# Changing a minibinder against a GTP diphosphokinase

The target is a GTP diphosphokinase from Bacilli, or possibly one domain of it: MNQWDQFLTPYKQAVDELKVKLKGMRKQYEVGEQASPIEFVTGRVKPIASIIDKANKRQIPFDRLREEMYDIAGLRMMCQFVEDIDVVVNILRQRKDFKVIEERDYIRNTKESGYRSYHVIIEYPIEHYKAKNLYWLRFRFVH

The starting design is a 63-residue minibinder: MPPRMSWADWQKYSAAALRMLKKMKRDGSGDPDAYLDELDLTPEERPMILELFRIMAREDDED

Modelled complex:
Amino acid sequence: MNQWDQFLTPYKQAVDELKVKLKGMRKQYEVGEQASPIEFVTGRVKPIASIIDKANKRQIPFDRLREEMYDIAGLRMMCQFVEDIDVVVNILRQRKDFKVIEERDYIRNTKESGYRSYHVIIEYPIEHYKAKNLYWLRFRFVH
Amino acid sequence: MPPRMSWADWQKYSAAALRMLKKMKRDGSGDPDAYLDELDLTPEERPMILELFRIMAREDDED
């Protein structure tokens, strides 16, 4: 396992855990015969080349990537309506297993390109054998 | 045991490796050794840049 694989493993773990948590939330709506606010969830870890490119452009030292790059890992959630995005974002704000640290509303402040999304950055804890480390992940909501 | 580069080594050589990757993608393929031959590398630099390039080339390009 090379140094990048070791570095990215907690990010891959966080994505997998969050996908399970969000899919579980969707399932609870389906059991309750309610329309789910989430159509589907995907998640990814940024390719190593993209991490390096961004770090060089932002002058982030590689030994500070965890502390300074917020989008190494991310999830994408498809919602049918903007109101469904608001429901999910409110749930994220109230969760106790991670902390929302930043939100940006690109739906109501639409970029000229027509790109419409809502961004949430969270701080997610991963328990290690001897320590708990905090990892940043970006949620992107589209409709 | 394969040698491990420090984060400082990766940061030092990453710009060259990234330029190689982008050039090979523009060209549609190529031999990494041919691109390295075009660079005026020291014997110490070549294996470090090649290893970094190999790792980057195996990952999916996204963003």
């Amino acid at each position: 396992m090379n140094q990048w694989d070791q570095f990215l493993t907690p990010y891959k773990q966080a994505v997998d855990e969050l996908k399970v948590k969000l899919k579980g939330m969707r399932k609870q709506y389906e059991v309750g015969e309610q329309a789910s606010p989430i159509e589907f969830v995907t998640g990814r870890v940024k390719p190593i080349a993209s991490i390096i490119d961004k770090a060089n452009k932002r002058q982030i030292p590689f030994d500070r990537l965890r502390e300074e790059m917020y989008d190494i890992a991310g999830l994408r959630m498809m919602c049918q309506f903007v109101e469904d995005i608001d429901v999910v974002v409110n749930i994220l704000r109230q969760r106790k297993d991670f902390k929302v640290i930043e939100e940006r509303d690109y739906i109501r402040n639409t970029k000229e390109s027509g790109y419409r999304s809502y961004h949430v950055i969270i701080e997610y804890p991963i328990e290690h054998y001897k320590a708990k480390n905090l990892y940043w992940l970006r949620f992107r909501f589209v409709h | 045991m394969p040698p491990r580069m420090s984060w400082a080594d990766w940061q030092k050589y990453s710009a060259a490796a990234l330029r190689m990757l982008k050039k090979m993608k523009r060209d549609g393929s190529g031999d990494p050794d041919a691109y390295l031959d075009e660079l005026d590398l020291t014997p110490e630099e070549r294996p470090m840049i090649l290893e970094l390039f190999r790792i980057m080339a195996r990952e999916d390009d996204e963003d």

The site draws on three stretches of the target: an N-terminal segment with N2, Q3, W4, Q6 and F7; P47 and the following helix, with I48, A49, I52, D53 and N56; and a loop from I60 to D63, with L65 just beyond. The binder faces them with its first and third helices and its N-terminal loop.

All structures and shifts in binding here are computed, and none has been confirmed by measurement. Each round changes the best design so far, called the parent, and is judged against it.

Round 1. The change is D63→Q at the binder's C-terminus, where the aspartate makes no lasting contact with the target. Compared with the parent, it produces much tighter predicted binding, and it is carried forward. The glutamine makes no lasting contact either. Removing a negative charge from an acidic tail may matter, but the contacts do not explain the gain.

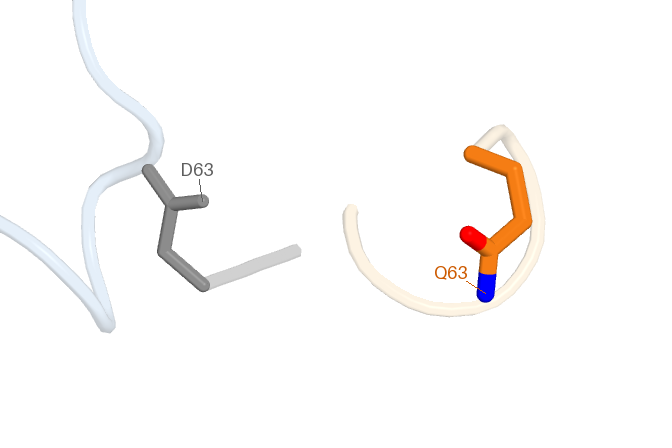
Binder D63→Q, with the old binder laid onto the new pose, the old side chain gray and the new one orange; target residues, blue in close-ups, are too distant to be drawn here. The close-ups each come from a single predicted structure, whose polar contacts are dashed; the description keeps to bonds found in a majority of the models.

Round 2. L18→I changes a leucine in the binder's first helix that rests against target A49 and I52. When it is modeled, the complex is strongly destabilized, so the parent stays. The isoleucine keeps target I52 but trades A49 for D53. Branching closer to the backbone may make it a poorer fit for this small nonpolar patch.

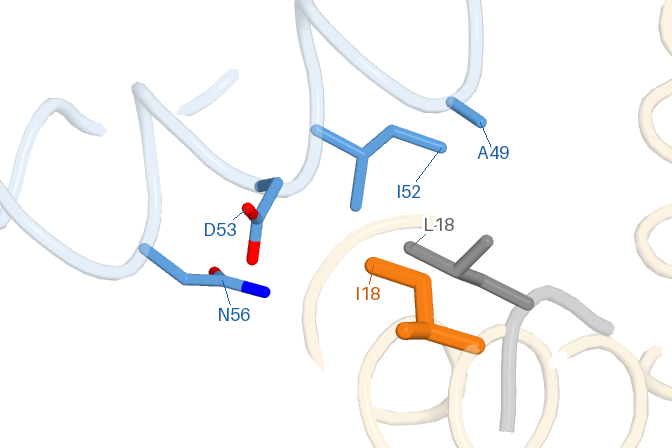
Binder L18→I, with target A49, I52, D53 and N56.

Round 3. Q11→L replaces a first-helix glutamine that hydrogen bonds to the backbone of target I60 and F62 and lies against P61 and F62. With this change, the binder is predicted to bind far less strongly, and Q11 stays. The variant cannot be placed on the target with confidence. Leucine's side chain cannot form hydrogen bonds, so a polar anchor has probably been lost.

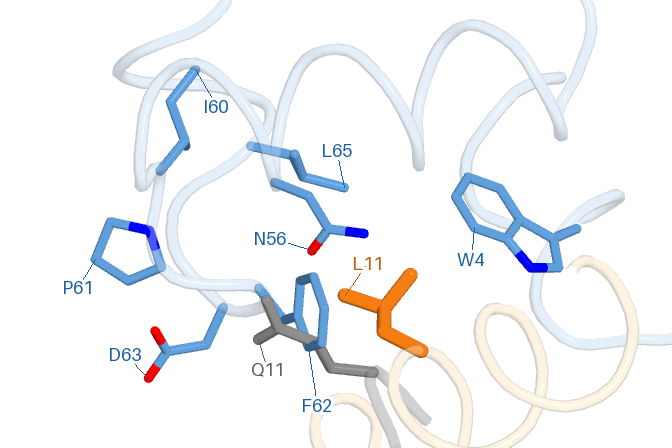
Binder Q11→L, with target residues including I60, P61, F62 and D63.

Round 4. M1→F alters the binder's first residue, whose backbone hydrogen bonds to target Q6. Following this change, the binder is expected to hold the target much less tightly, so it is dropped. The phenylalanine settles against target Q3, W4 and F7, while binder M5 and W10 lose contacts with Q3 and binder Q11 leaves target P61. The ring seems to gain its place at the expense of existing interactions.

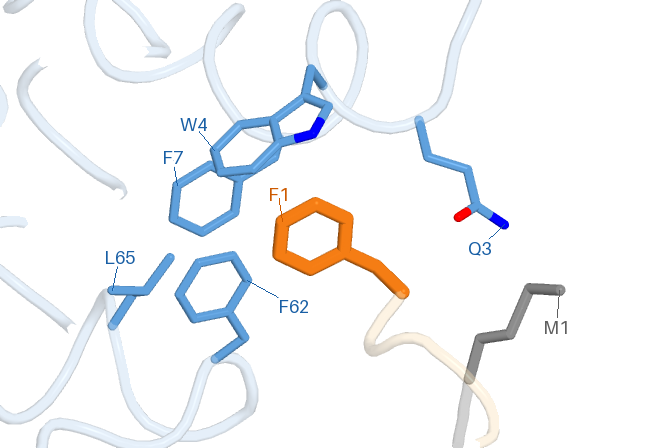
Binder M1→F, with the old binder laid onto the new pose, beside target Q3, W4, F7, F62 and L65.

Round 5. W7→A removes a large first-helix side chain that leans on target F62 and D63. In predicted binding, the variant outperforms the parent and takes its place. The alanine still touches target D63, and binder W10 now reaches target L65. One reading is that less bulk at position 7 lets the tryptophan a turn away seat itself better.

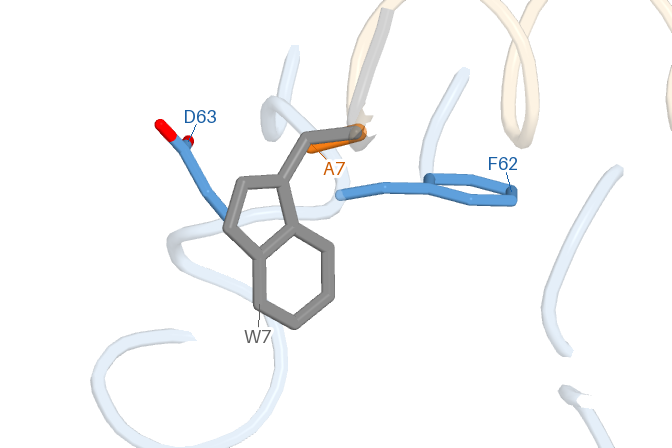
Binder W7→A, with target F62 and D63.

Round 6. M56→L changes a methionine in the binder's third helix that sits on target I48 and I52. Placed in the parent, it shifts predicted binding sharply for the worse and is set aside. The leucine meets target I48 and A49, and the whole binder moves. It gains contacts with target I52, D53 and N56, but binder M5 lets go of target Q3 and binder A7 of target D63. The cost may lie in that movement more than in leucine's chemistry.

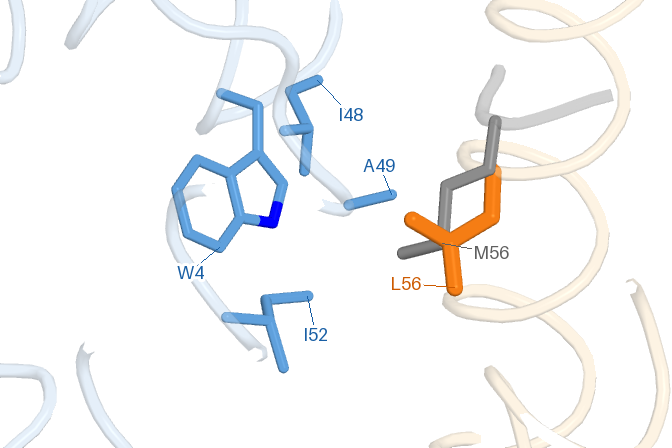
Binder M56→L, with target W4, I48, A49 and I52.

Round 7. R4→N changes an arginine in the binder's N-terminal loop that only grazes target Q3. It produces much looser computed binding than the parent and is not kept. The asparagine finds no stable partner, binder M5 loses its backbone hydrogen bond to target Q3, and binder Q11 loses target I60 and P61. Asparagine may favor a loop shape that suits the site less well.

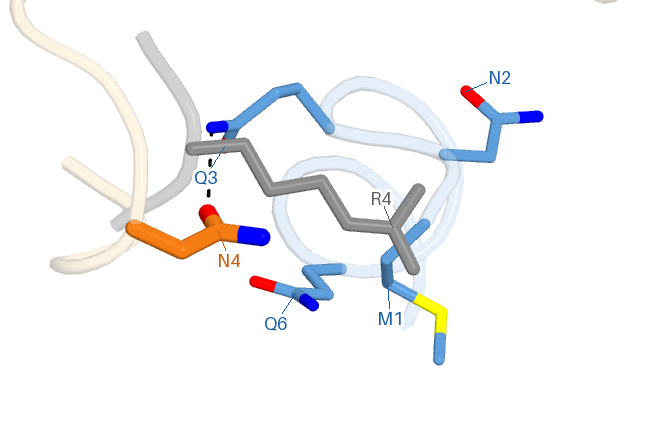
Binder R4→N, with target M1, N2, Q3 and Q6.

Round 8. R4→N is now paired with W10→F. Binder R4 brushes target Q3, while W10, in the first helix, nestles among target Q3, W4, F7, F62 and L65. When the pair is modeled, the complex is greatly destabilized, and the parent stands. Binder N4 touches target Q3 and hydrogen bonds to Q6, but the smaller ring at position 10 misses F7 and L65. That plausibly hurts, although R4→N does badly alone, so the effect of W10→F cannot be separated out.

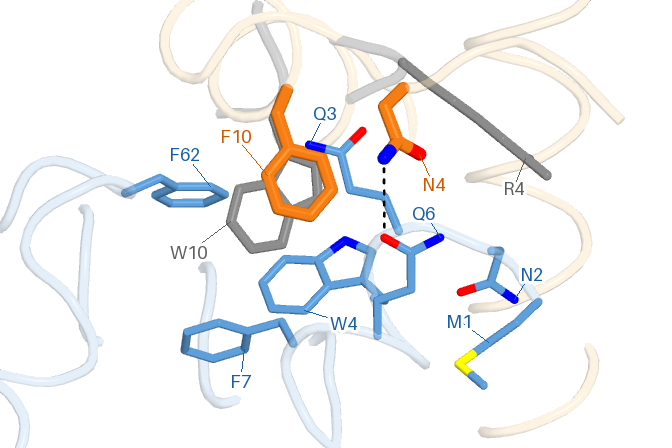
Binder W10→F and R4→N, with target residues including Q3, W4, Q6, F7 and F62.

Round 9. A15→I comes together with M56→L. Binder A15, in the first helix, scarcely reaches target I52 and N56, and binder M56 rests on target I48 and I52. With both changes, the binder is predicted to bind more strongly, and it becomes the parent. I15 presses against target N56, L56 covers target I48, A49 and I52, and binder E59 gains a hydrogen bond to the A49 backbone. Since M56→L alone fares badly in the same parent, A15→I makes the difference, perhaps by bracing the binder so the leucine fits. Whether I15 would help without L56 is untested.

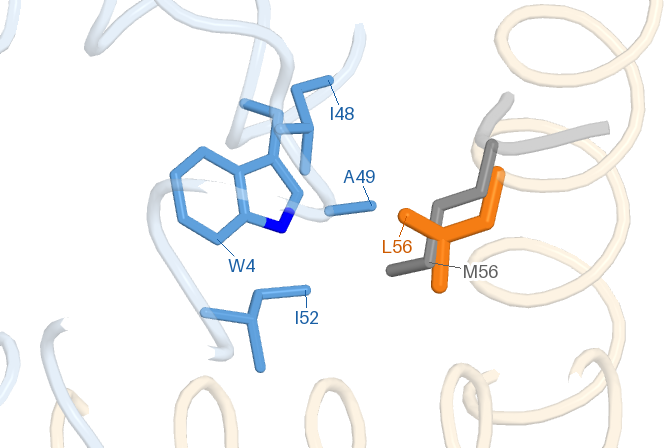
Binder M56→L, one of the paired changes, with target W4, I48, A49 and I52.

Round 10. R4→A trims the binder's loop arginine, which in this parent hydrogen bonds to target Q6. Following the change, the binder is expected to bind about as tightly as the parent, which is retained. The alanine only skims target Q3. The arginine's hydrogen bond thus looks dispensable, and the loss in round 7 may reflect something particular to asparagine, though the parents differ.

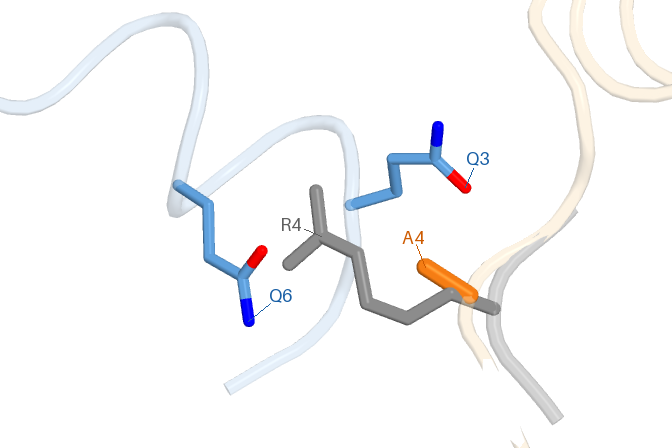
Binder R4→A, with target Q3 and Q6.

Round 11. K22→L is combined with E51→D. Binder K22, in the first helix, forms a salt bridge with target D53, and E51, in the third, lightly brushes target N2. The variant's predicted binding roughly parallels the parent's, so neither change is adopted. Neither new side chain holds a target contact. Binder L18 picks up target D53, while binder Q11 loses target I60 and P61. The salt bridge appears to add little, as is common where water competes for the charges.

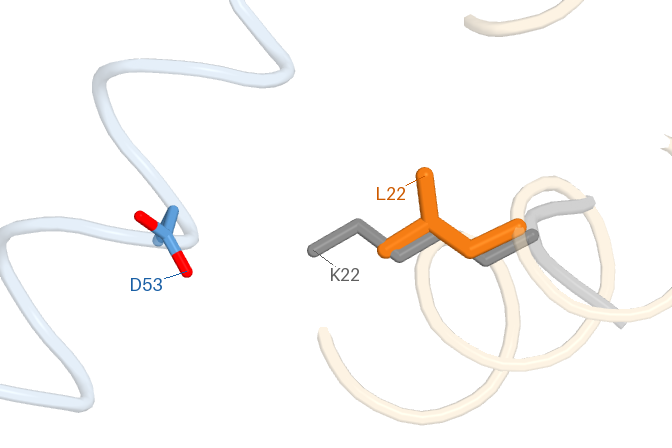
Binder K22→L, with target D53.

Round 12. Q11→V returns to the binder glutamine that bonds to the backbone of target I60 and F62 and rests on P61 and F62. In the parent, it causes a large unfavorable shift in predicted binding and is discarded. Valine keeps only nonpolar contact with target F62, while binder W10 loses target L65 and binder S14 loses F62. Two nonpolar replacements have now fared badly, which suggests this loop needs a hydrogen-bonding partner.

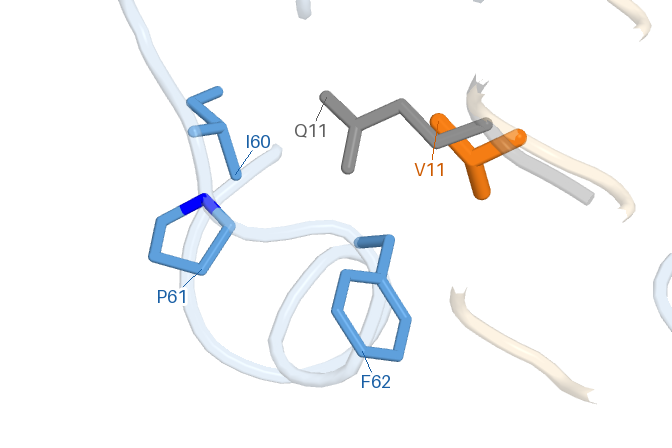
Binder Q11→V, with target I60, P61 and F62.

Round 13. E59→I replaces a third-helix glutamate that lies against target P47 and I48 and hydrogen bonds to the backbone of I48 and A49. Compared with the parent, it gives looser predicted binding, so E59 remains. The isoleucine touches only target I48. Backbone NH groups are exposed at the start of a helix, and glutamate probably caps them in a way no hydrocarbon can.

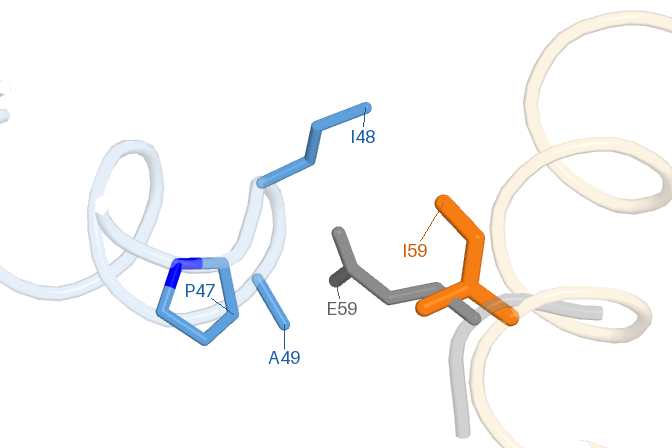
Binder E59→I, with target P47, I48 and A49.

Round 14. E59→L puts a different shape in place of the same glutamate, with its contacts to target P47, I48 and A49. When it is modeled, the complex is destabilized, and the parent is kept. Leucine also reaches only target I48, while binder W10 loses target L65 and binder L56 loses target A49. Similar results from both shapes point to the missing polar group as the likely cause.

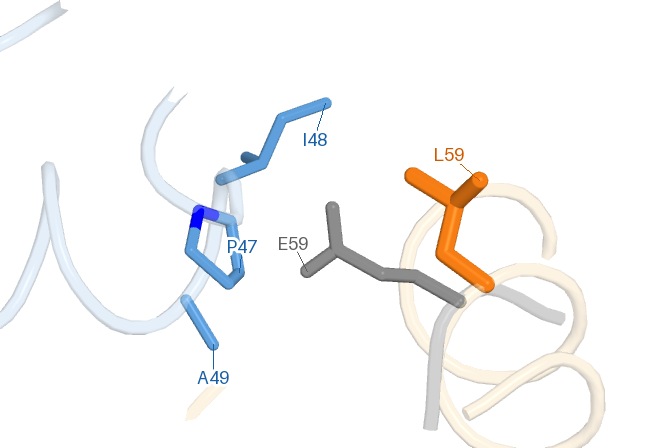
Binder E59→L, with target P47, I48 and A49.

Round 15. A7→E is made alongside F53→Y. Binder A7 touches target D63, whereas F53, in the binder's third helix, has no regular target contact. With these changes, the binder is predicted to bind about as strongly, and the parent stays. E7 still meets target D63, and Y53 stays out of the interface. Binder L18 gains target D53, but W10 loses target L65 and Q11 loses target I60 and P61. Position 7 apparently need not be tiny, and the L65 contact may not fully explain round 5.

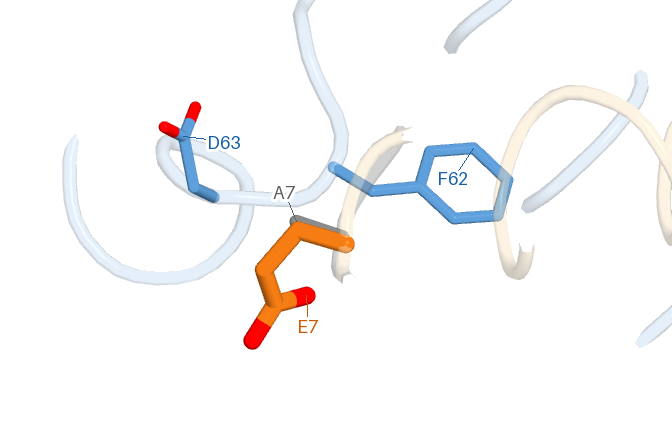
Binder A7→E, with target F62 and D63.

Round 16. I55→M changes a third-helix isoleucine that rests on target N2. Following the change, computed binding is about as tight as the parent's, so I55 is retained. The methionine reaches target W4 and I48 instead, binder M5 gains contact with target Q3, and binder Q11 slips from target I60 and P61. These gains and losses may simply balance.

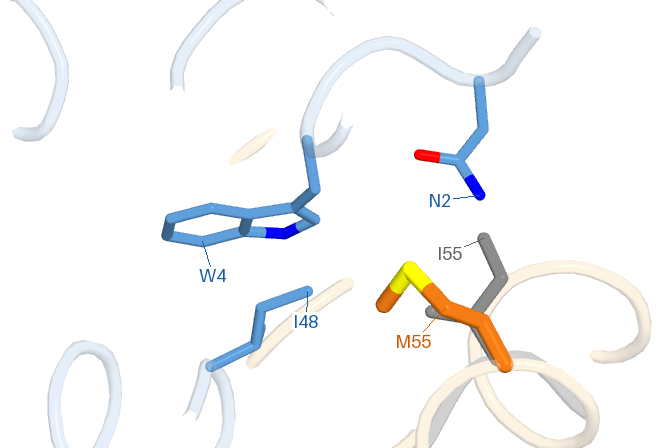
Binder I55→M, with target N2, W4 and I48.

Round 17. K22→I replaces the binder lysine that pairs with target D53, this time as a lone change. The variant's predicted binding is about level with the parent's, and the parent stands. Isoleucine makes no persistent contact, and binder Q11 loses its hydrogen bond to target I60. As in round 11, the salt bridge seems optional.

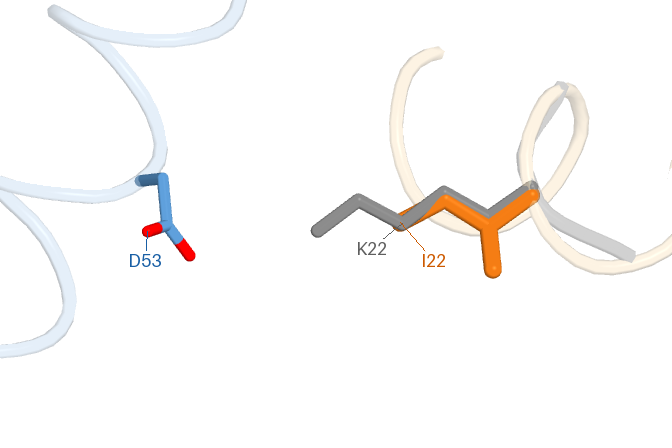
Binder K22→I, with target D53.

The best design overall is the one from round 9, carrying W7→A, A15→I, M56→L and D63→Q: MPPRMSAADWQKYSIAALRMLKKMKRDGSGDPDAYLDELDLTPEERPMILELFRILAREDDEQ

It is predicted to bind far better than the starting design, and its interface is modeled with confidence.

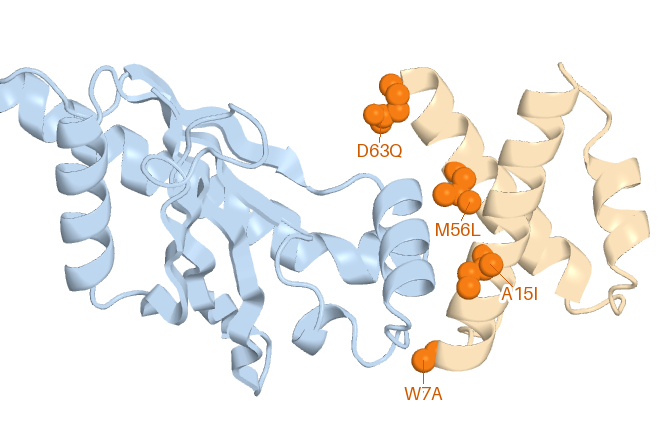
The final complex, with the target pale blue, the binder pale orange and the side chains that differ from the start as orange spheres.

So what does this target want from a binder? The predictions favor a nonpolar center flanked by polar side chains that grip the target's backbone. In the center, binder W10 spreads a large aromatic ring among target W4, F7 and F62, though it is never changed alone. Beside it, the small binder S14 hydrogen bonds to target W4. Binder I15, L18 and L56 cover the target helix from I48 to N56, with leucine preferred to isoleucine at 18, and leucine at 56 favored only in company with I15.

For the polar grips, the predictions favor glutamine at binder position 11 and glutamate at 59. Q11's bond to the target F62 backbone looks more important than its bond to I60, which several variants lose at no clear cost. E59 holds the backbone of target I48 and A49. Alanine is also favored over tryptophan at binder position 7, and glutamine over aspartate at the binder's C-terminus, while positions 22 and 55 accept the alternatives tried.

The predictions argue against nonpolar replacements at binder positions 11 and 59, phenylalanine at 1 and asparagine at 4. Added hydrophobic bulk appears to pay here when it extends the existing interface and leaves the main polar grips in place.